Substitutions in a minibinder against an oyster C-type lectin domain

Target, a C-type lectin domain-containing protein from Crassostrea gigas: MKKHFYLFIYLVFGTSGISTDCPDNWIRFADSCYLFMTRYPMQWIEAMTFCKTFDAKLAEVETHPEDTFIRHEARVYGAYKESFWIGGNDLISEGKWMWMTSHTPLHYTNWAHGEPSNEFGGEHCMSLLFYTDYHWNDERCKTVLPFICEKETSSPALGMLVG

Starting design, an 89-residue minibinder: EEEEEEELKEFLQEAFEEFMEEAEKLMDFVAENGGGSVDEDTASMAALLARAYSQASDELFEEYVDSNGLDIDDEDVQKLAIVVFVEIM

Structure prediction before any mutation:
Amino acid sequence: MKKHFYLFIYLVFGTSGISTDCPDNWIRFADSCYLFMTRYPMQWIEAMTFCKTFDAKLAEVETHPEDTFIRHEARVYGAYKESFWIGGNDLISEGKWMWMTSHTPLHYTNWAHGEPSNEFGGEHCMSLLFYTDYHWNDERCKTVLPFICEKETSSPALGMLVG
Amino acid sequence: EEEEEEELKEFLQEAFEEFMEEAEKLMDFVAENGGGSVDEDTASMAALLARAYSQASDELFEEYVDSNGLDIDDEDVQKLAIVVFVEIM
């Protein structure tokens, strides 16, 4: 009987934290929560600031599974008509693309064919381009686009221990 | 030159001090009341903050550019503004 009571407490409270890892309007994938913001399109720097208000970053696409997830959701939210800002840039050193928040170089890449081109100069920010099925593109940072924020989920194990 | 980036960064940080305090209060409000959730009111406030911060930065940067005889339309000048803005955040 005492073991059933502890098991009941564990099942009721221990698993509740897992179901609330991402806030409302954020979509979970693996250890991250993603916000596809189409209502307030803005310039790359503004989008980064928006994400930071929610303790988040512009999305950093580091693996093929993450890219597959992000592109799947981008097709839904962008409806094949809207591109999205993500956190890639070569602002510090032209031609050397990196993720802004982690300060890491790109290891996984999924550039659209012929990109990054920097054909006209001044294209230092990375977007998911709707007409390339959301492959990556270099774009002028002042372009107004929808964007994707990413932040870490709460740890289910940490939530059980703290909570 | 390298010192131009540091001078611009210090200029922007001093000029934005009051705005940065208000932005921090808004960020704290969002963190305390939303748990990272984005409802319509919170998203609207965050969007206004992001646009206001960028606009204020652009206006101050234009003032700096004019005062120093730089060309606002020069790609290198525009890139400097973005790099410094990103670094002070």
């Amino acid at each position: 009987m005492k073991k059933h009571f502890y098991l009941f407490i564990y099942l009721v409270f221990g698993t509740s934290g897992i179901s609330t890892d991402c806030p409302d309007n954020w979509i979970r994938f693996a250890d991250s929560c993603y916000l596809f913001m189409t209502r307030y399109p803005m310039q790359w720097i503004e989008a980064m600031t928006f994400c930071k208000t929610f303790d988040a970053k512009l999305a950093e696409v580091e693996t093929h599974p993450e890219d597959t997830f992000i592109r799947h959701e981008a097709r839904v939210y962008g409806a094949y008509k809207e591109s999205f800002w993500i956190g890639g840039n070569d602002l510090i050193s032209e031609g050397k693309w990196m993720w802004m928040t982690s300060h890491t170089p790109l290891h996984y890449t999924n550039w659209a064919h012929g990109e990054p081109s920097n054909e006209f100069g001044g294209e230092h920010c990375m977007s998911l381009l709707f007409y390339t099925d959301y492959h990556w593109n270099d774009e002028r940072c002042k372009t107004v686009l929808p964007f994707i924020c990413e932040k870490e989920t709460s740890s289910p194990a940490l939530g059980m221990l703290v909570g | 030159e390298e010192e131009e980036e540091e001078e611009l960064k210090e200029f922007l940080q001093e000029a934005f001090e009051e705005f940065m305090e208000e932005a921090e209060k808004l960020m704290d409000f969002v963190a305390e009341n939303g748990g990272g959730s984005v409802d319509e009111d919170t998203a609207s406030m965050a969007a206004l903050l992001a646009r206001a911060y960028s606009q204020a930065s652009d206006e101050l940067f234009e003032e700096y550019v004019d005062s120093n005889g730089l060309d606002i339309d020069d790609e290198d000048v525009q890139k400097l503004a973005i790099v410094v803005f990103v670094e002070i955040m």

The site centered on the target helix from Trp44 to Phe54. Binder helix 2 lay along it, helix 1 and the following loop covered its Phe54 end, and helix 3 reached toward target Leu91 and His124. All structures and binding outcomes here were computed, and none was measured experimentally.

Mutant 1. E40G, A43P and K79Q together greatly reduced predicted binding, leaving no reliable pose. Binder Glu40 had formed a salt bridge with target Arg39, Ala43 had rested on target Tyr40, and Lys79 on target Leu91. Glycine and proline may have destabilized helix 2, but no substitution was isolated.

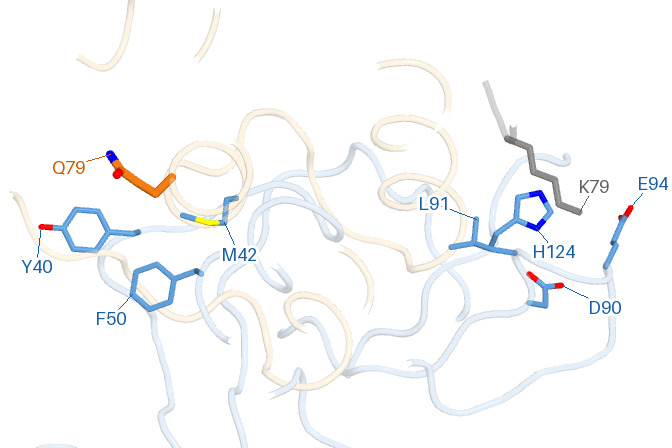
K79Q on the earlier pose near target Asp90, Leu91, Glu94 and His124, with the old side chain gray, the new one orange and target residues blue. The close-ups each come from a single predicted structure, whose polar contacts are dashed; the text goes by what most predictions agree on, which may be fewer bonds.

Mutant 2. A46F was predicted to be strongly deleterious. Binder Ala46, in helix 2, had nestled against target Phe50, Thr53 and Phe54, and with phenylalanine the complex could not be modelled confidently. The ring probably had no room between the helices.

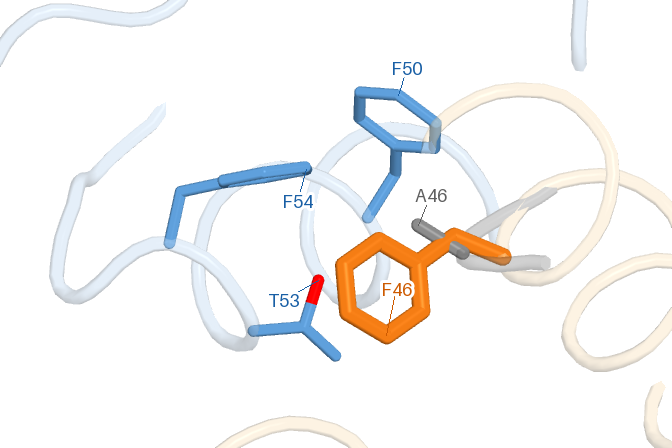
A46F beside target Phe50, Thr53 and Phe54.

Mutant 3. S37T, E40D and A43S left predicted binding essentially unchanged. Binder loop residue 37 only grazed the target in either form. In helix 2, Asp40 kept the salt bridge to target Arg39, while Ser43 touched target Phe50 as well as Tyr40. These conservative changes seemed tolerated, but the starting design remained the running best.

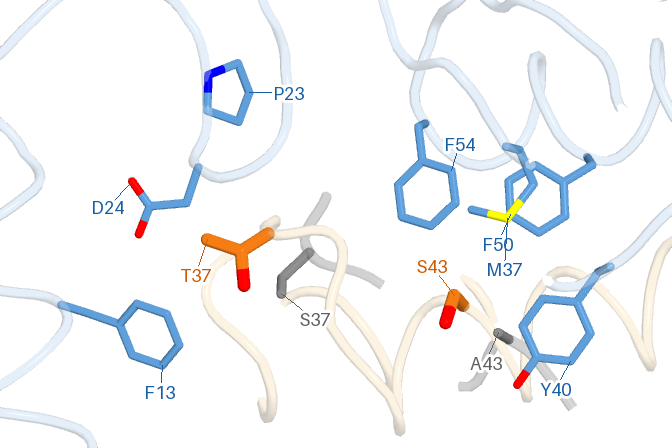
A43S and S37T with target Pro23, Asp24, Tyr40, Phe50 and Phe54.

Mutant 4. M27L was predicted to be neutral and was not kept. In binder helix 1, leucine retained methionine's contact with target Thr53 but not with Lys52, suggesting that the longer reach mattered little.

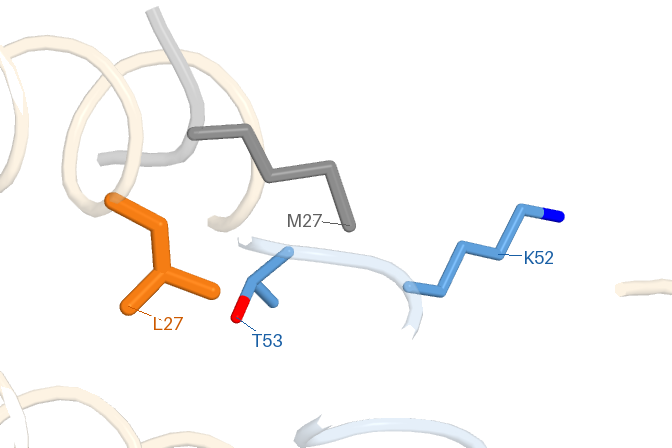
M27L next to target Lys52 and Thr53.

Mutant 5. With M27E, R51I and K79A, predicted binding was sharply reduced, and no dependable pose emerged. Binder Met27 had lain against target Lys52 and Thr53, Arg51 had hydrogen-bonded to the backbone of target Pro41, and Lys79 had touched target Leu91. Isoleucine cannot make that side-chain hydrogen bond, though any of the three could have contributed.

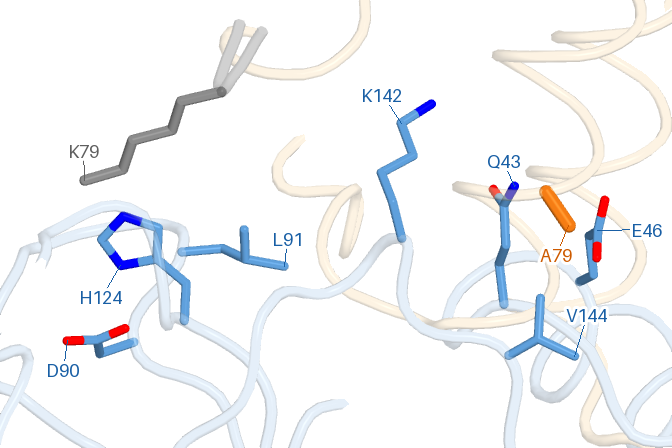
K79A on the earlier pose near target Asp90, Leu91 and His124.

Mutant 6. Predicted binding was about the same with A46S, which was not carried forward. Binder Ser46 kept all three of alanine's target neighbors and added a hydrogen bond to Thr53, while a few contacts elsewhere lapsed. Taken with A46F, this suggested that small size mattered more here than polarity.

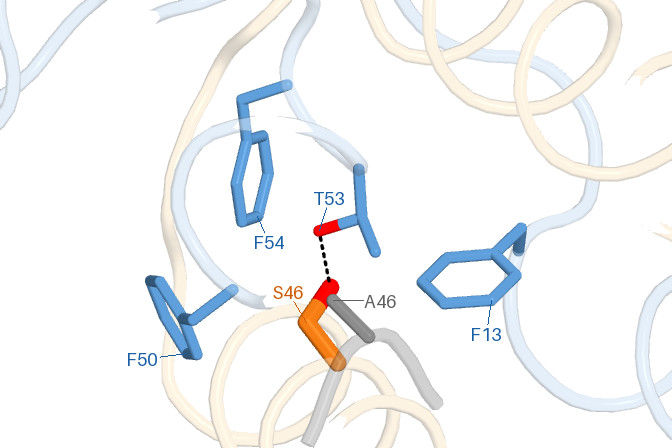
A46S among target Phe50, Thr53 and Phe54.

Mutant 7. F19Y improved predicted binding and became the running best. Neither residue at this position in binder helix 1 touched the target consistently, and some contacts elsewhere were lost, so the contacts did not explain the gain. Later models did place Tyr19 against target Thr49, sometimes with a hydrogen bond to Thr53, which phenylalanine's side chain could not make.

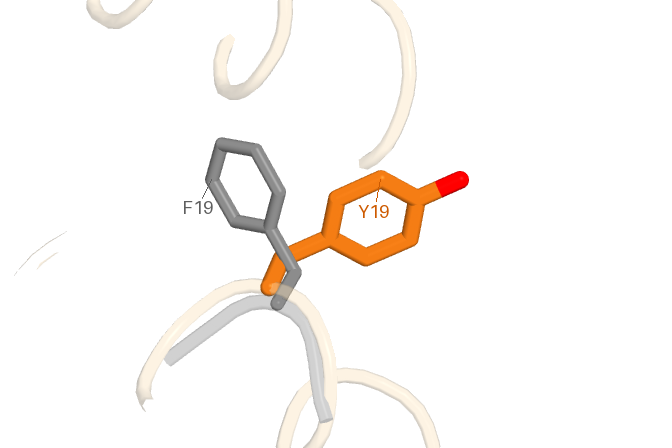
F19Y, with no target residue close enough to be drawn.

Mutant 8. S44R, F85Q and M89L were together predicted to be beneficial, and all three joined the running best. In binder helix 2, Arg44 lay against target Tyr40, which serine had hardly reached. Gln85 in helix 3 kept phenylalanine's contact with target Ile45. Terminal Leu89 still met target Met48 and Thr49, and made a backbone hydrogen bond with Lys52 where methionine had packed. Binder Glu75 and Val83 also picked up contacts. Arginine's reach may have helped, but the credit could not be divided.

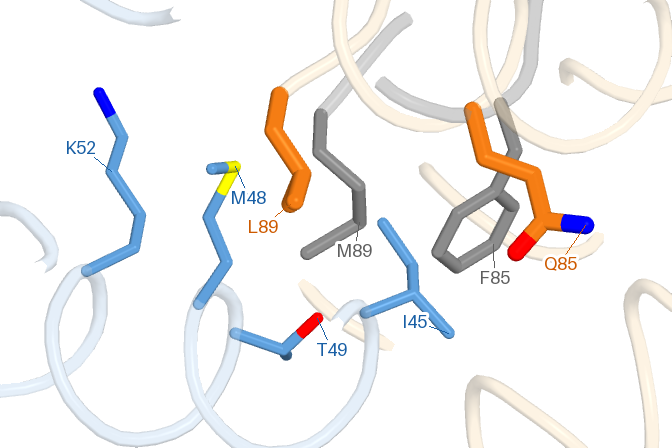
M89L and F85Q beside target Ile45, Met48, Thr49 and Lys52.

Mutant 9. R51F alone was expected to hurt severely. Binder Arg51, in helix 2, had donated a hydrogen bond to the backbone of target Pro41, and without it no credible pose was found. Like isoleucine in mutant 5, phenylalanine offered no side-chain donor, a plausible cause of the loss.

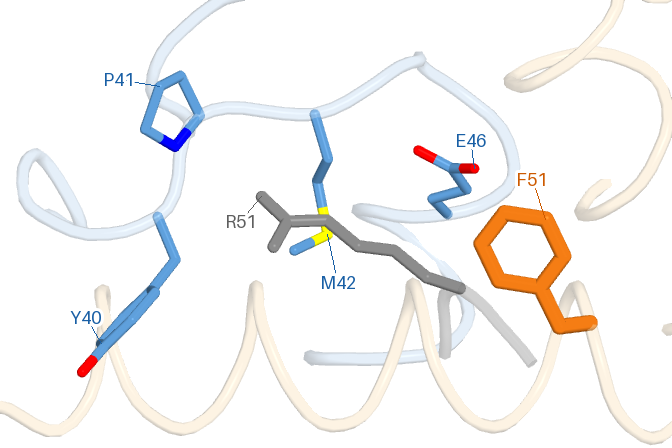
R51F on the earlier pose near target Tyr40, Pro41, Met42 and Glu46.

Mutant 10. L26A, R51E and D58H reduced predicted binding. Binder Ala26 gave up leucine's contact with target Thr53, and His58 lost aspartate's faint contact with target Lys142. Glu51 lacked the bond to target Pro41 and sat near the like-charged target Glu46. This again fitted a need for a donor at position 51, although the other substitutions may have contributed.

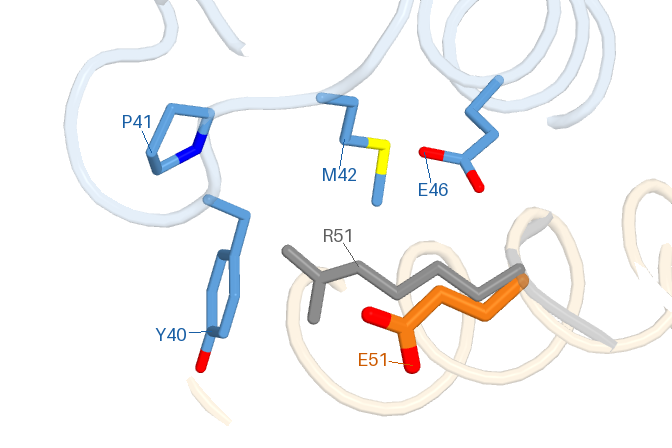
R51E near target Tyr40, Pro41, Met42 and Glu46.

Mutant 11. The combination of Y19D, G36L and L49Y was predicted to be highly deleterious. Binder Asp19 lost tyrosine's packing on target Thr49 and its hydrogen bond to Thr53, while Leu36 only skimmed target Pro23 and Asp24. Tyr49, in binder helix 2, made new contacts with target Thr49 and Thr53, but binder Ser54 lost its hydrogen bond to target Glu46. The added contacts apparently did not compensate.

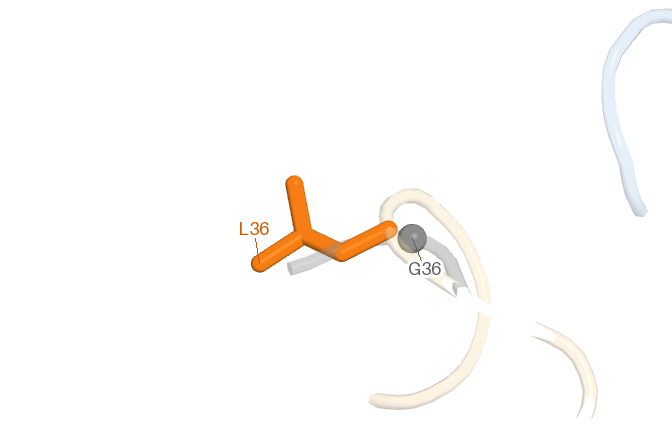
G36L, with no target residue near enough to be shown.

Mutant 12. G36W was expected to hurt. Binder Gly36, in the loop after helix 1, had brushed target Pro23 and Trp26, whereas tryptophan made no lasting contact. So small a contact change explained little. The loop may have needed a backbone shape favored by glycine, which would also fit the mutant carrying G36L.

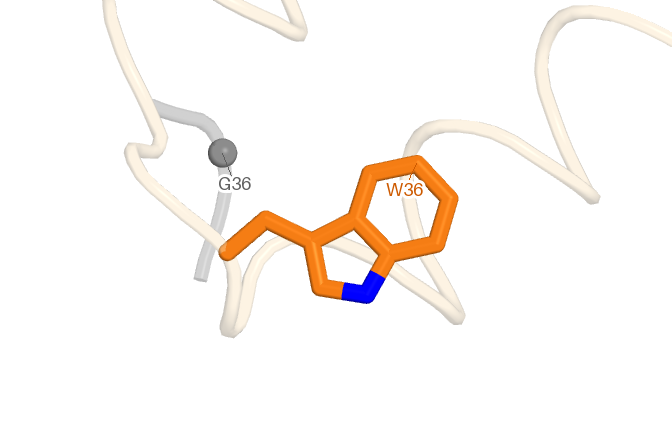
G36W, with no target residue within drawing range.

Mutant 13. Predicted binding was reduced by E40D, K79R and L89M. Binder Asp40 held the salt bridge to target Arg39 but lost glutamate's hydrogen bond and packing with target Tyr40. Arg79 in helix 3 added hydrogen bonds to the backbone of target Leu91 and Ile92, and Met89 matched leucine's contacts. Binder Tyr19 also left target Thr49. The shorter acid may have cost something, though it had been tolerated in mutant 3.

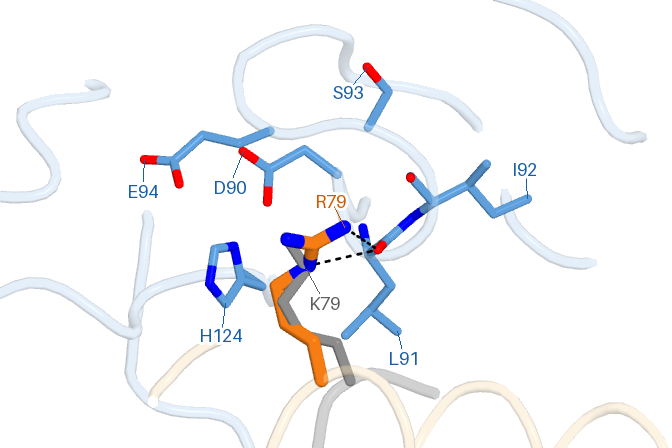
K79R beside target Asp90, Leu91, Ile92, Ser93, Glu94 and His124.

Mutant 14. E75D, K79R and V86I, all in binder helix 3, improved predicted binding and entered the running best. Asp75 lost glutamate's hydrogen bond to the backbone of target Gly122 and stayed near the like-charged Glu94, but it kept the bond to His124 and now packed there too. Arg79 again bonded to the backbone of target Leu91 and Ile92. Ile86 added target Ile45 to valine's neighbors Trp44, Met48 and Met100, perhaps filling that hydrophobic patch better. Since K79R also appeared in mutant 13, its own effect stayed uncertain.

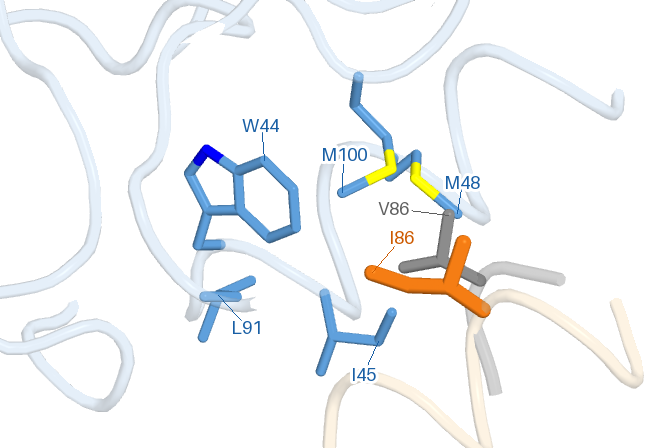
V86I among target Trp44, Ile45, Met48, Leu91 and Met100.

Mutant 15. V30A, E40A and A50V were predicted to be deleterious. In binder helix 1, Ala30 touched target Thr53 where valine had touched Phe54. Ala40 forfeited the salt bridge to target Arg39 and the hydrogen bond to Tyr40. Val50, in the middle of helix 2, added target Phe50 to alanine's contacts with Glu46 and Thr49. Either the lost polar bonds or crowding by valine could have been responsible.

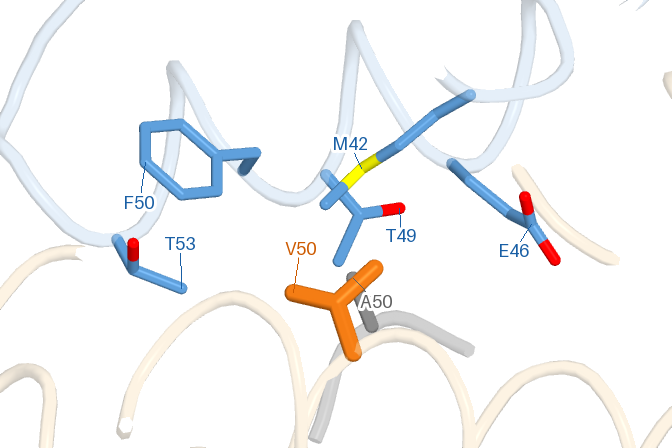
A50V against target Met42, Glu46, Thr49, Phe50 and Thr53.

Mutant 16. A50V, L70F and I82E reduced predicted binding drastically, and the pose became unreliable. Binder Ala50 had sat close against the target helix, while Leu70 in a loop had made no stable contact. Ile82 in helix 3 had covered target Leu91 and Cys141, a nonpolar surface that probably suited a charge poorly.

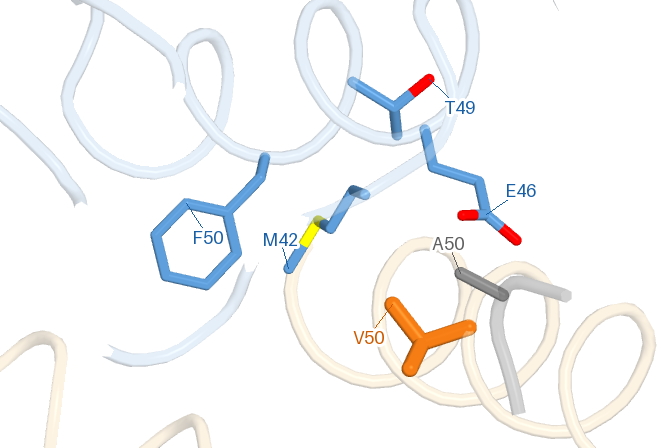
A50V near target Met42, Glu46, Thr49 and Phe50.

Mutant 17. A31D, A50V and I82E were expected to hurt considerably. Binder position 31, in helix 1, had no regular target contact before or after. Glu82 kept target Leu91 but lost Cys141. Val50 again reached target Phe50, while binder Ala46, Ala47 and Ile86 each lost a contact, as if the helices had been pushed apart. Both mutants pairing A50V with I82E fared very poorly, but neither substitution was tested alone.

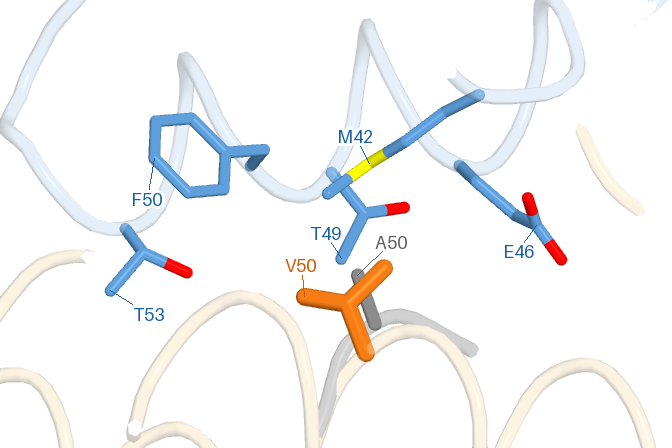
A50V beside target Met42, Glu46, Thr49, Phe50 and Thr53.

The best design overall was mutant 14, carrying F19Y, S44R, E75D, K79R, F85Q, V86I and M89L. Its predicted binding was greatly improved over the start, and its interface was modelled with confidence.

Final design: EEEEEEELKEFLQEAFEEYMEEAEKLMDFVAENGGGSVDEDTARMAALLARAYSQASDELFEEYVDSNGLDIDDDDVQRLAIVVQIEIL

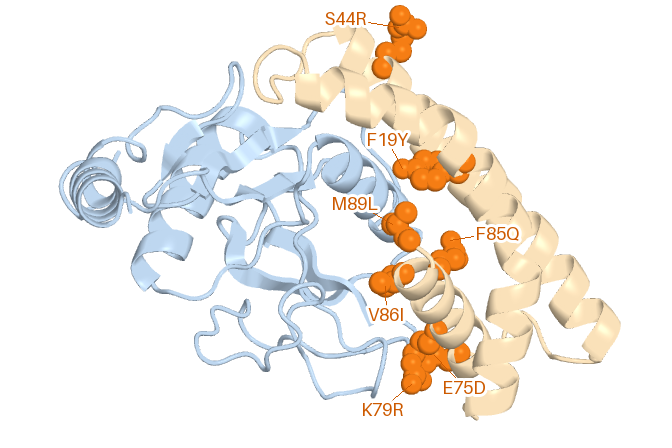
The final complex, with the target pale blue, the binder pale orange and side chains that differ from the start as orange spheres.

Against this target, the predictions favored small residues where binder helix 2 met target Tyr40, Thr49, Phe50, Thr53 and Phe54: alanine or serine at 43 and 46, and probably alanine at 50. Around these, they favored Arg51 for the backbone of target Pro41, an acid at 40 for target Arg39, tyrosine at 19 and glycine at 36. Binder Val38 against target Trp26, Leu35 and Phe54, and Ser54 bonded to target Glu46, also carried the interface but were never varied.

In helix 3, the favored design had hydrophobic residues at 82 and 86 for target Leu91 and the Trp44, Ile45, Met48 and Met100 patch, with Asp75 and Arg79 making polar contacts nearby. The predictions argued most directly against bulk at 46 or 36 and against replacing Arg51. Valine at 50, a charge at 82, and glycine at 40 with proline at 43 also looked worth avoiding, though only on evidence from combined substitutions.